# Nanobody substitutions at an acidic, partly nonpolar site on RelE

The site on the addiction module toxin RelE from Coriobacteriia poses a mixed chemical problem. Its largely helical surface sets carboxylates, which are costly to remove from water, beside aliphatic side chains, which favor burial. A nanobody (VHH) must accommodate both.

Target sequence: MPSVELRIADEFVEALAEVYSEHVLAGIEMALNSLKLFPESGSPRVRQSLIARYGEGLRQLVVSHFVIVYRYRSNTVDALALVYGPTIV

Starting nanobody: QLQLVESGGGLVQAGGSMRLSCAASGTGYFYLMGWHRQAPGKQRELVAKIGSERTEYDDSVKGRFTISRDNTKNTVYLQMNSLKVEDTAVYYCAAREILGGLRLYWGQGTQVTVSS

Computed backbone of the complex, before any changes:
């Protein structure tokens, strides 16, 4: 079986600098690692504002108050953004 | 593996200025967190953090120190102005590696000594 490739966008990494909670950071790491095994586990019900910004084919996972926005295609997970949930409109 | 290299420390007179740099190199995903310091006989304490849009400073350095980042060089800077004798410490850069167990990495430290 081909292994799933995980790529993490620079925007995602920059958002991590705003996450100071060790528990939340651990949850984000666990979620990213889980996507390497279960890349379609995230919800395809993504807010229209995120689709407008990042394109079609998005999925999301929730970790605490944060949302991991990613796309899975061609055996690759692109972790596109880490957004603070209360600011999503 | 992530490596952090600090530079810019040394001896400076009170009231003077100094700029510290921290360059990160390595494989994988990480983010630079900022600067801490450890004075003789004290525990390591936060000086400044930098995020994508926000900075945070310890109250004792607000208005005197400025943290900045150059993402193209993977480098964080600490501009220290109006230095005081109580700023004397070893200054450490910190970064966190993602997907590597969220390991917190420290630089080797650079000595800053402020003389009166």
């Amino acid at each position: 079986m081909p292994s799933v490739e995980l790529r993490i966008a620079d925007e995602f990494v920059e958002a991590l600098a705003e996450v100071y909670s060790e528990h939340v950071l651990a949850g984000i790491e666990m979620a990213l690692n889980s996507l390497k095994l279960f890349p379609e586990s995230g919800s395809p019900r993504v807010r229209q504002s995120l689709i407008a910004r990042y394109g079609e084919g998005l999925r999301q996972l929730v970790v605490s108050h944060f949302v991991i926005v990613y796309r899975y295609r061609s055996n690759t997970v692109d972790a596109l953004a880490l957004v603070y949930g209360p600011t999503i409109v | 593996q992530l490596q952090l290299v600090e530079s810019g420390g040394g001896l400076v007179q009170a009231g003077g200025s100094m700029r510290l740099s921290c360059a990160a190199s390595g494989t994988g995903y990480f983010y630079l967190m900022g600067w801490h310091r450890q004075a003789p006989g004290k525990q390591r304490e936060l000086v400044a953090k930098i995020g994508s849009e926000r900075t945070e400073y310890d109250d004792s350095v607000k208005g005197r120190f400025t943290i900045s980042r150059d993402n193209t060089k993977n480098t964080v800077y600490l501009q220290m102005n109006s230095l005081k004798v109580e700023d004397t410490a070893v200054y450490y850069c910190a970064a966190r590696e993602i997907l590597g167990g969220l390991r917190l990495y420290w630089g080797q430290g650079t000595q800053v000594t402020v003389s009166s």

All structures and outcomes here are computed predictions, and none is measured. The starting nanobody has no reliably predicted position on the target. Each trial alters the working design, the best so far, and is compared with it. Numbering is sequential along each chain and follows no antibody scheme; residues belong to the binder unless marked as the target's.

## 1. G51→A

G51→A in CDR2 is predicted to strengthen binding and is kept. The complex now has a defined arrangement, with A51 against target E14. The methyl group may both add contact and restrain a flexible backbone.

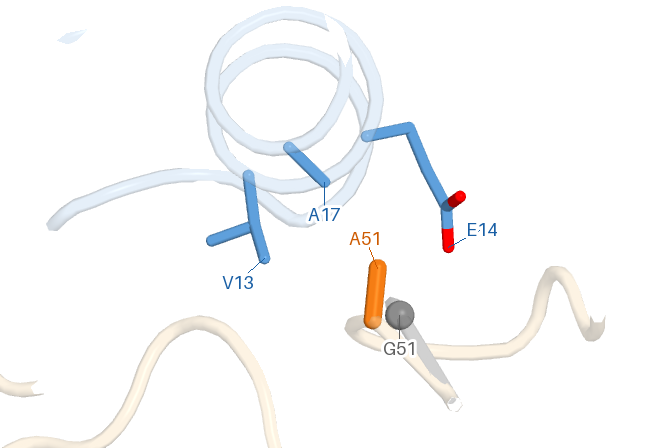
G51→A near target V13, E14 and A17, with the old binder laid onto the new pose (old side chain gray, new orange, target residues blue). Throughout, dashed lines are the polar contacts of just the one model drawn; the text goes by what most predictions agree on, which may be fewer bonds.

## 2. Y31→I

Y31→I in CDR1 is expected to hurt badly and is discarded. Tyrosine rests against target L16 and A17, whereas the isoleucine variant cannot be placed with confidence. A shorter, branched side chain probably cannot cover this patch as the ring does.

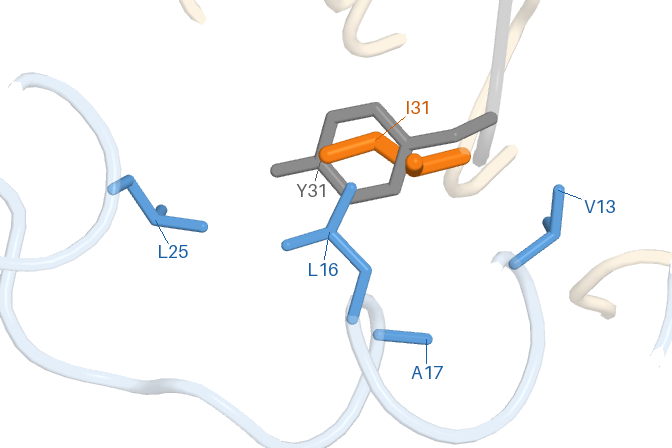
Y31→I beside target V13, L16, A17 and L25.

## 3. S52→H

S52→H leaves predicted binding about the same, so serine stays. Histidine still touches target D10 and E14, but loses serine's hydrogen bonds to them and its contact with target V13. New packing elsewhere, including Y31 on target V13 and R54 on target E14, may offset the losses.

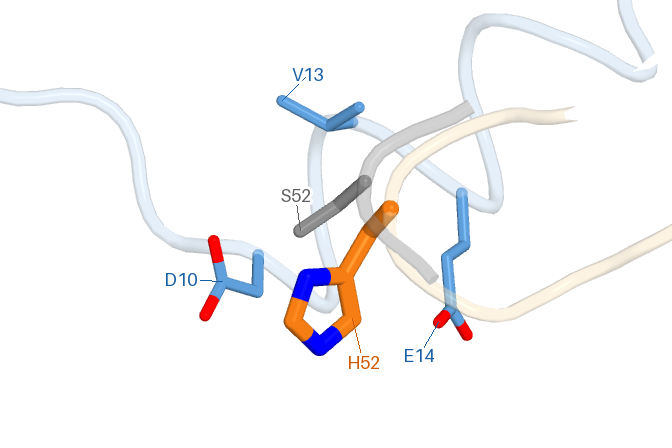
S52→H beside target D10, V13 and E14.

## 4. L99→N

With L99→N in CDR3, binding is predicted to weaken sharply, and leucine is retained. L99 lies against target L6 and L32 while its backbone hydrogen-bonds to target E29. The variant has no dependable placement, plausibly because an amide suits these target leucines poorly.

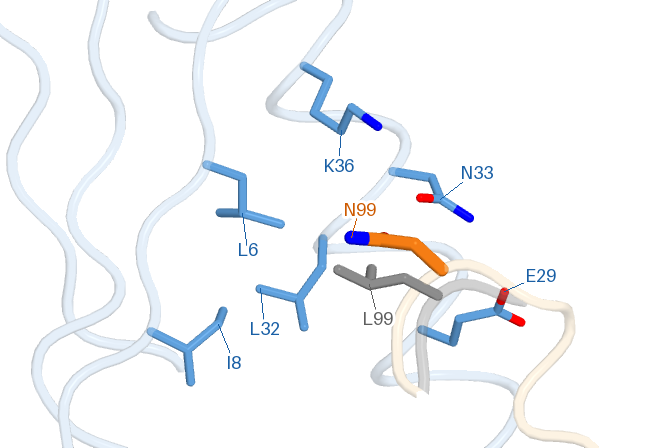
L99→N among target L6, I8, E29, L32, N33 and K36.

## 5. R96→T

R96→T in CDR3 is predicted to weaken binding greatly and is dropped. Arginine forms a salt bridge with target E22, which short, neutral threonine cannot reproduce. That loss may be why the modelled complex becomes uncertain.

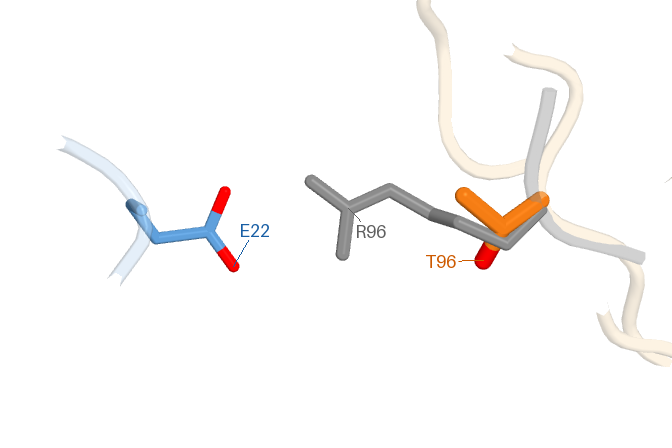
R96→T near target E22, with the variant laid onto the earlier pose.

## 6. S52→G

S52→G is expected to help and enters the working design. Glycine gives up serine's hydrogen bonds and only grazes target D10, V13 and E14, while Y31 gains packing on target V13 and R54 on target E14. Histidine brings those same gains without benefit, so the contacts do not explain the result; glycine's backbone freedom may matter.

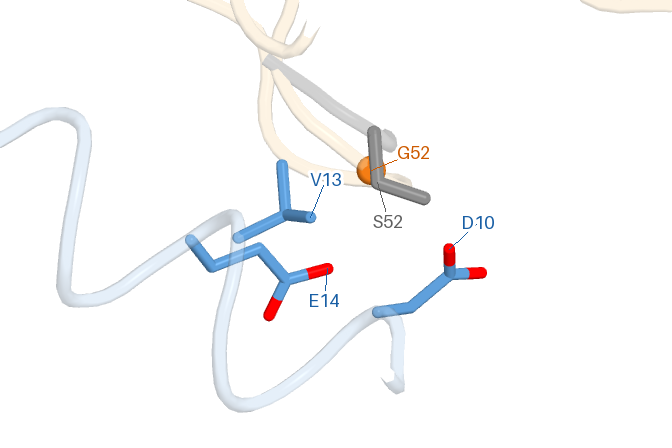
S52→G beside target D10, V13 and E14.

## 7. I98→D

I98→D in CDR3 is expected to hurt severely, so isoleucine remains. I98 sits against target L16, E29 and L32, and no convincing complex emerges with aspartate. A carboxylate here would probably be both partly buried and repelled by target E29.

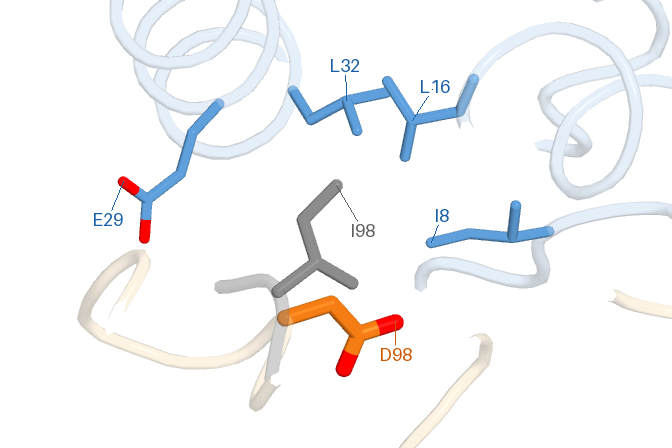
I98→D laid onto the earlier pose, near target I8, L16, E29 and L32.

## 8. L102→F

L102→F in CDR3 is predicted to weaken binding and is set aside. Both side chains touch target L25 and E29, but the ring exchanges target A26 for target L16. L99 also loses its contact with target L6 and its backbone hydrogen bond to target E29, suggesting that the bulk shifts the loop.

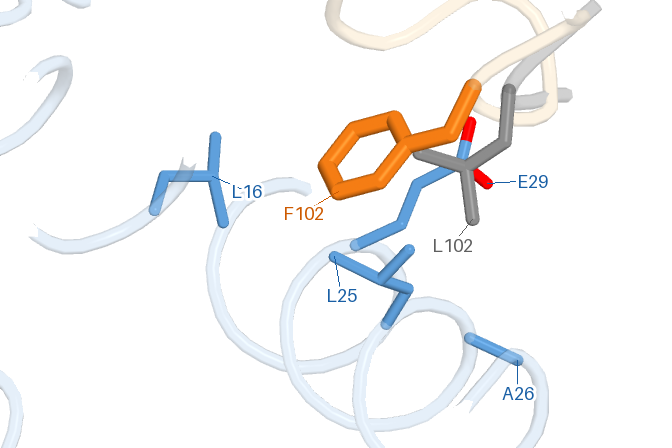
L102→F beside target L16, L25, A26 and E29.

## 9. G100→S

With G100→S in CDR3, binding is predicted to strengthen, and serine is carried forward. The position keeps its backbone hydrogen bond to target E29, and new ones link the L99 backbone to target N33 and the L102 backbone to target E29. Serine may favor a better loop shape, although E97 now approaches the like charge of target E29.

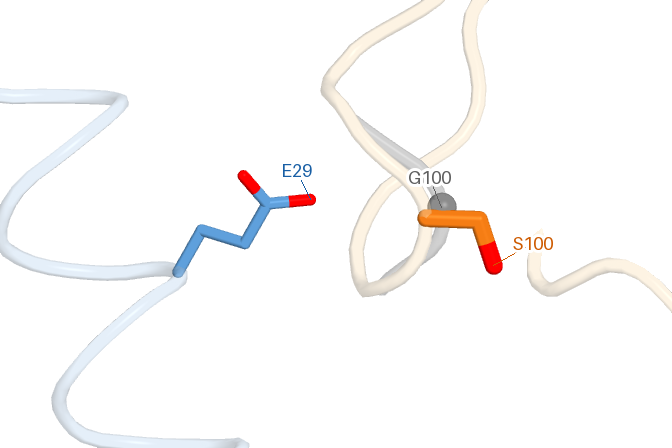
G100→S beside target E29.

## 10. L102→I

L102→I makes little difference to predicted binding, and the working design is unchanged. Isoleucine keeps contact with target L25, trading leucine's contact with target A26 and backbone hydrogen bond to target E29 for packing on that glutamate. Either aliphatic shape appears to fit.

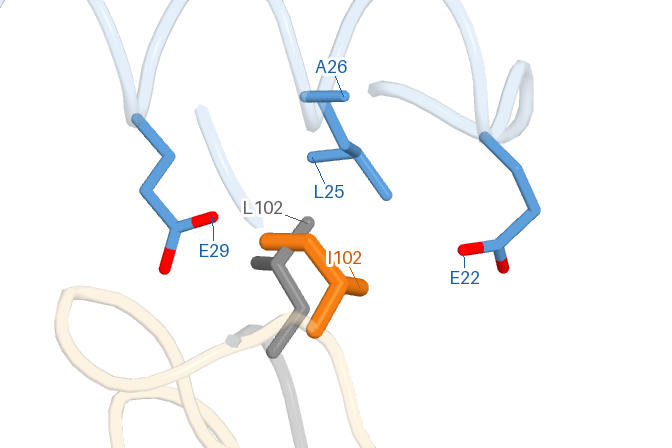
L102→I near target E22, L25, A26 and E29.

## 11. G52→S

The reversion G52→S is expected to hurt, so glycine stays. Serine recovers its hydrogen bonds to target D10 and E14, while Y31 loses packing on target V13 and R54 on target E14. As in trial 6, extra hydrogen bonds here do not mean a better prediction.

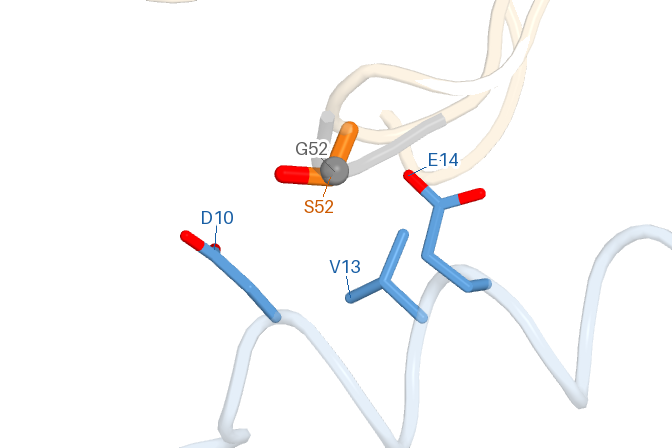
G52→S beside target D10, V13 and E14.

## 12. F30→Y/L102→F

Together, F30→Y/L102→F are predicted to weaken binding, and neither is kept. Position 30 in CDR1 has no stable target contact with either ring, and F102 again reaches target L16. I98 loses target L16 and Y29 loses target I8, although K49 gains a salt bridge to target E18. Trial 8 makes F102 a plausible cause; the effect of Y30 is unresolved.

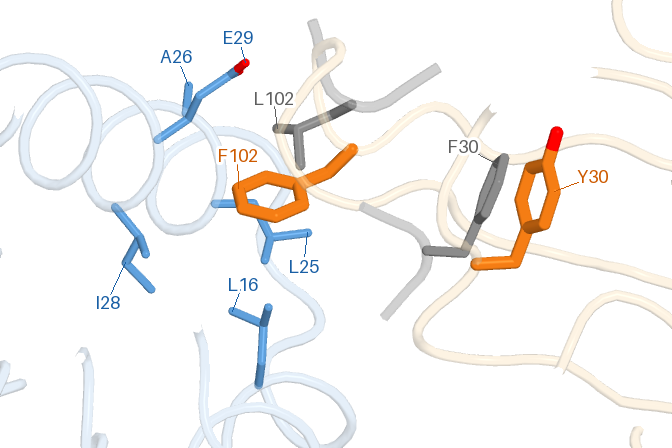
F30→Y/L102→F with target L16, L25, A26, I28 and E29.

## 13. A51→G/G52→S

A51→G/G52→S is expected to hurt greatly and is rejected. A51 and G52 only brush the target around its V13 and E14, yet reverting both leaves the binder's position uncertain. G52→S alone costs less, which suggests that A51 contributes, perhaps by shaping CDR2.

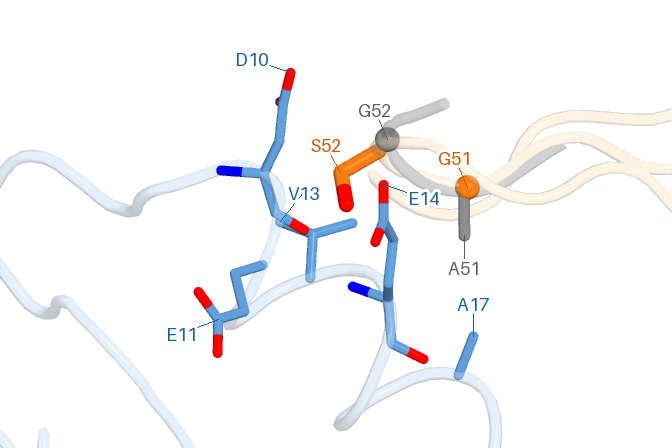
A51→G/G52→S laid onto the earlier pose, near target D10, E11, V13, E14 and A17.

## 14. R96→Y

R96→Y is predicted to weaken binding sharply, and arginine remains. The salt bridge to target E22 is lost, along with any reliable docking geometry. Since large and small neutral replacements both fare badly, positive charge is probably what matters.

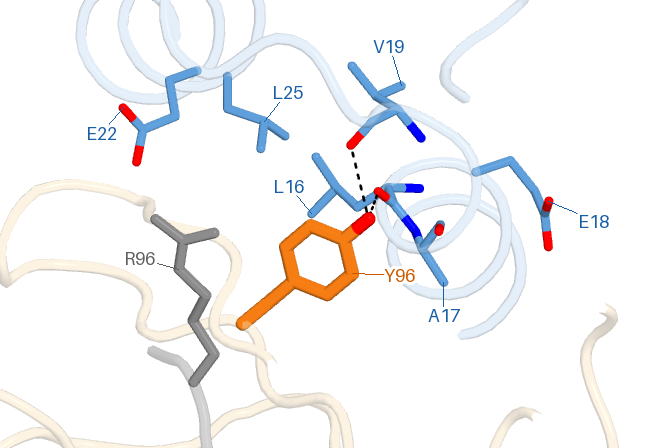
R96→Y near target L16, A17, E18, V19, E22 and L25.

## 15. Y31→M

Y31→M is expected to hurt severely and is not adopted. Tyrosine spans target V13, L16 and A17, whereas methionine reaches only the leucine, and the contacts of I98 with target E29 and L99 with target N33 disappear. Taken with trial 2, this suggests that nonpolar character cannot replace the broad ring.

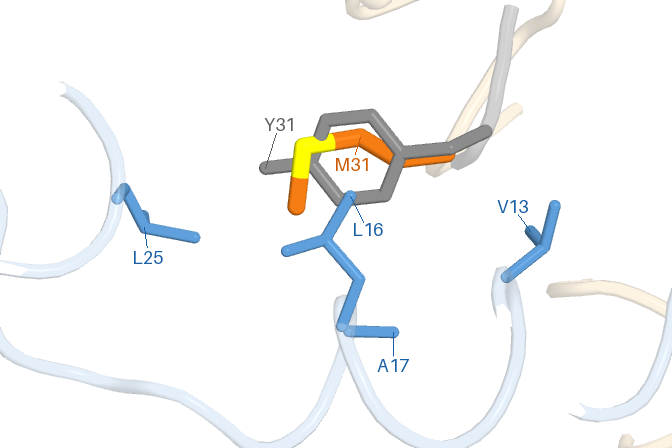
Y31→M beside target V13, L16, A17 and L25.

## 16. I98→N

With I98→N, binding is predicted to weaken greatly, so isoleucine stays. Its packing on target L16, E29 and L32 gives way to an ill-defined complex. Neutral asparagine fares as poorly as aspartate, pointing to lost nonpolar surface as the shared cause.

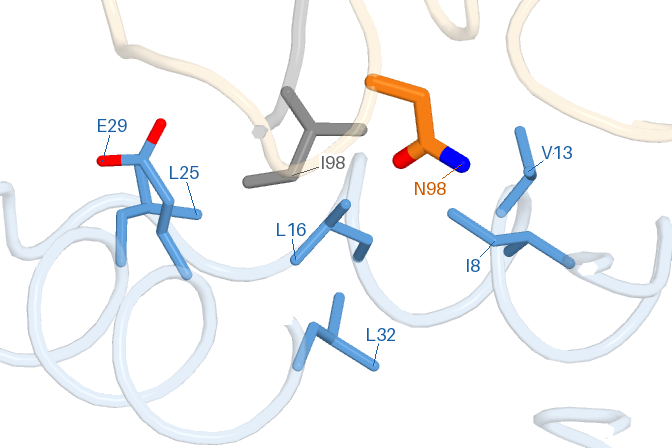
I98→N laid onto the earlier pose, among target I8, V13, L16, L25, E29 and L32.

## 17. E97→K

E97→K in CDR3 is expected to hurt badly and is discarded. E97 lies near target E29, so reversing its charge looks favorable, yet the lysine variant finds no trustworthy placement. The contacts do not explain this.

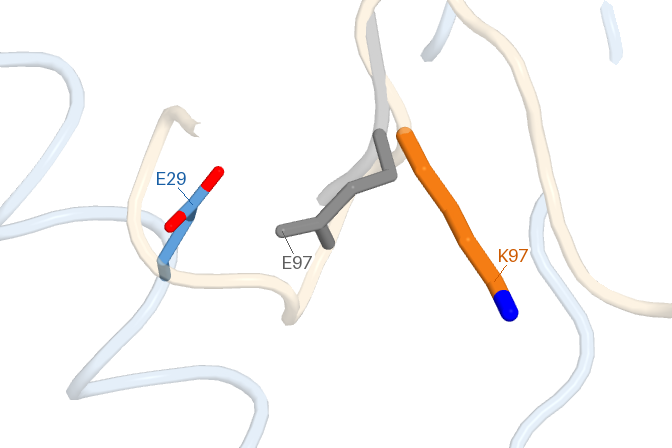
E97→K near target E29.

## 18. E53→R/L102→I

E53→R/L102→I is predicted to strengthen binding, and both substitutions are kept. In CDR2, R53 replaces a like-charge approach to target D10 with packing and a salt bridge, retaining the backbone hydrogen bond to target E14. I102 rests on target L25 and E29. Because L102→I alone changes little in trial 10, the gain probably comes from R53.

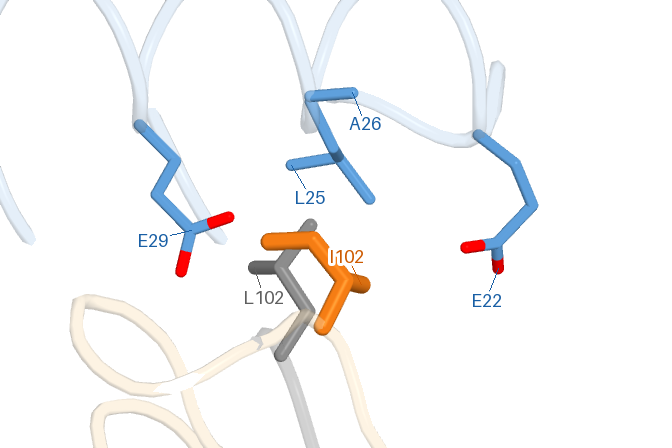
L102→I near target E22, L25, A26 and E29.

## What the target favors

The best design carries G51→A/S52→G/E53→R/G100→S/L102→I. It has a confidently modelled interface and is predicted to bind far better than the starting nanobody.

Final sequence: QLQLVESGGGLVQAGGSMRLSCAASGTGYFYLMGWHRQAPGKQRELVAKIAGRRTEYDDSVKGRFTISRDNTKNTVYLQMNSLKVEDTAVYYCAAREILSGIRLYWGQGTQVTVSS

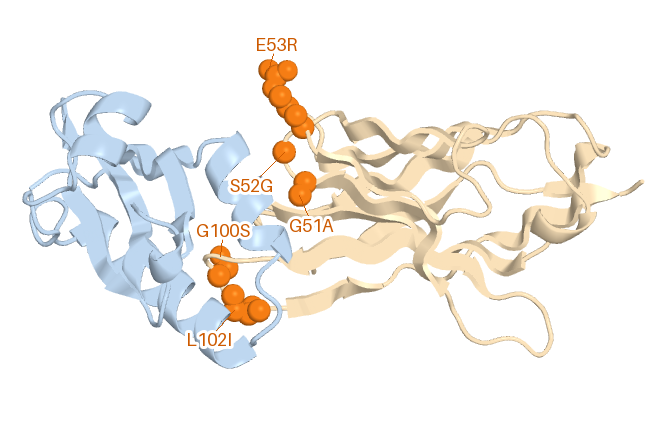
The whole final complex, with the target pale blue, the binder pale orange and side chains that differ from the start as orange spheres.

The predictions favor a nonpolar core, with the Y31 ring over target L16 and A17, aliphatic I98 on target L16, and L99 on target L6 and L32. Leucine or isoleucine suits position 102, against target L25. Around this core, arginines pair with carboxylates: R96 with target E22, R53 with target D10, and the untested R54 with target E18. Small residues seem to set the loop shapes, with alanine preferred at 51, glycine at 52 and serine at 100, where the CDR3 backbone hydrogen-bonds to target E29 and N33.

The predictions disfavor polar residues at 98 and 99, isoleucine or methionine at 31, neutral replacements at 96 and phenylalanine at 102. They also disfavor lysine at 97, so even on this acidic surface, added positive charge is expected to help only in particular places.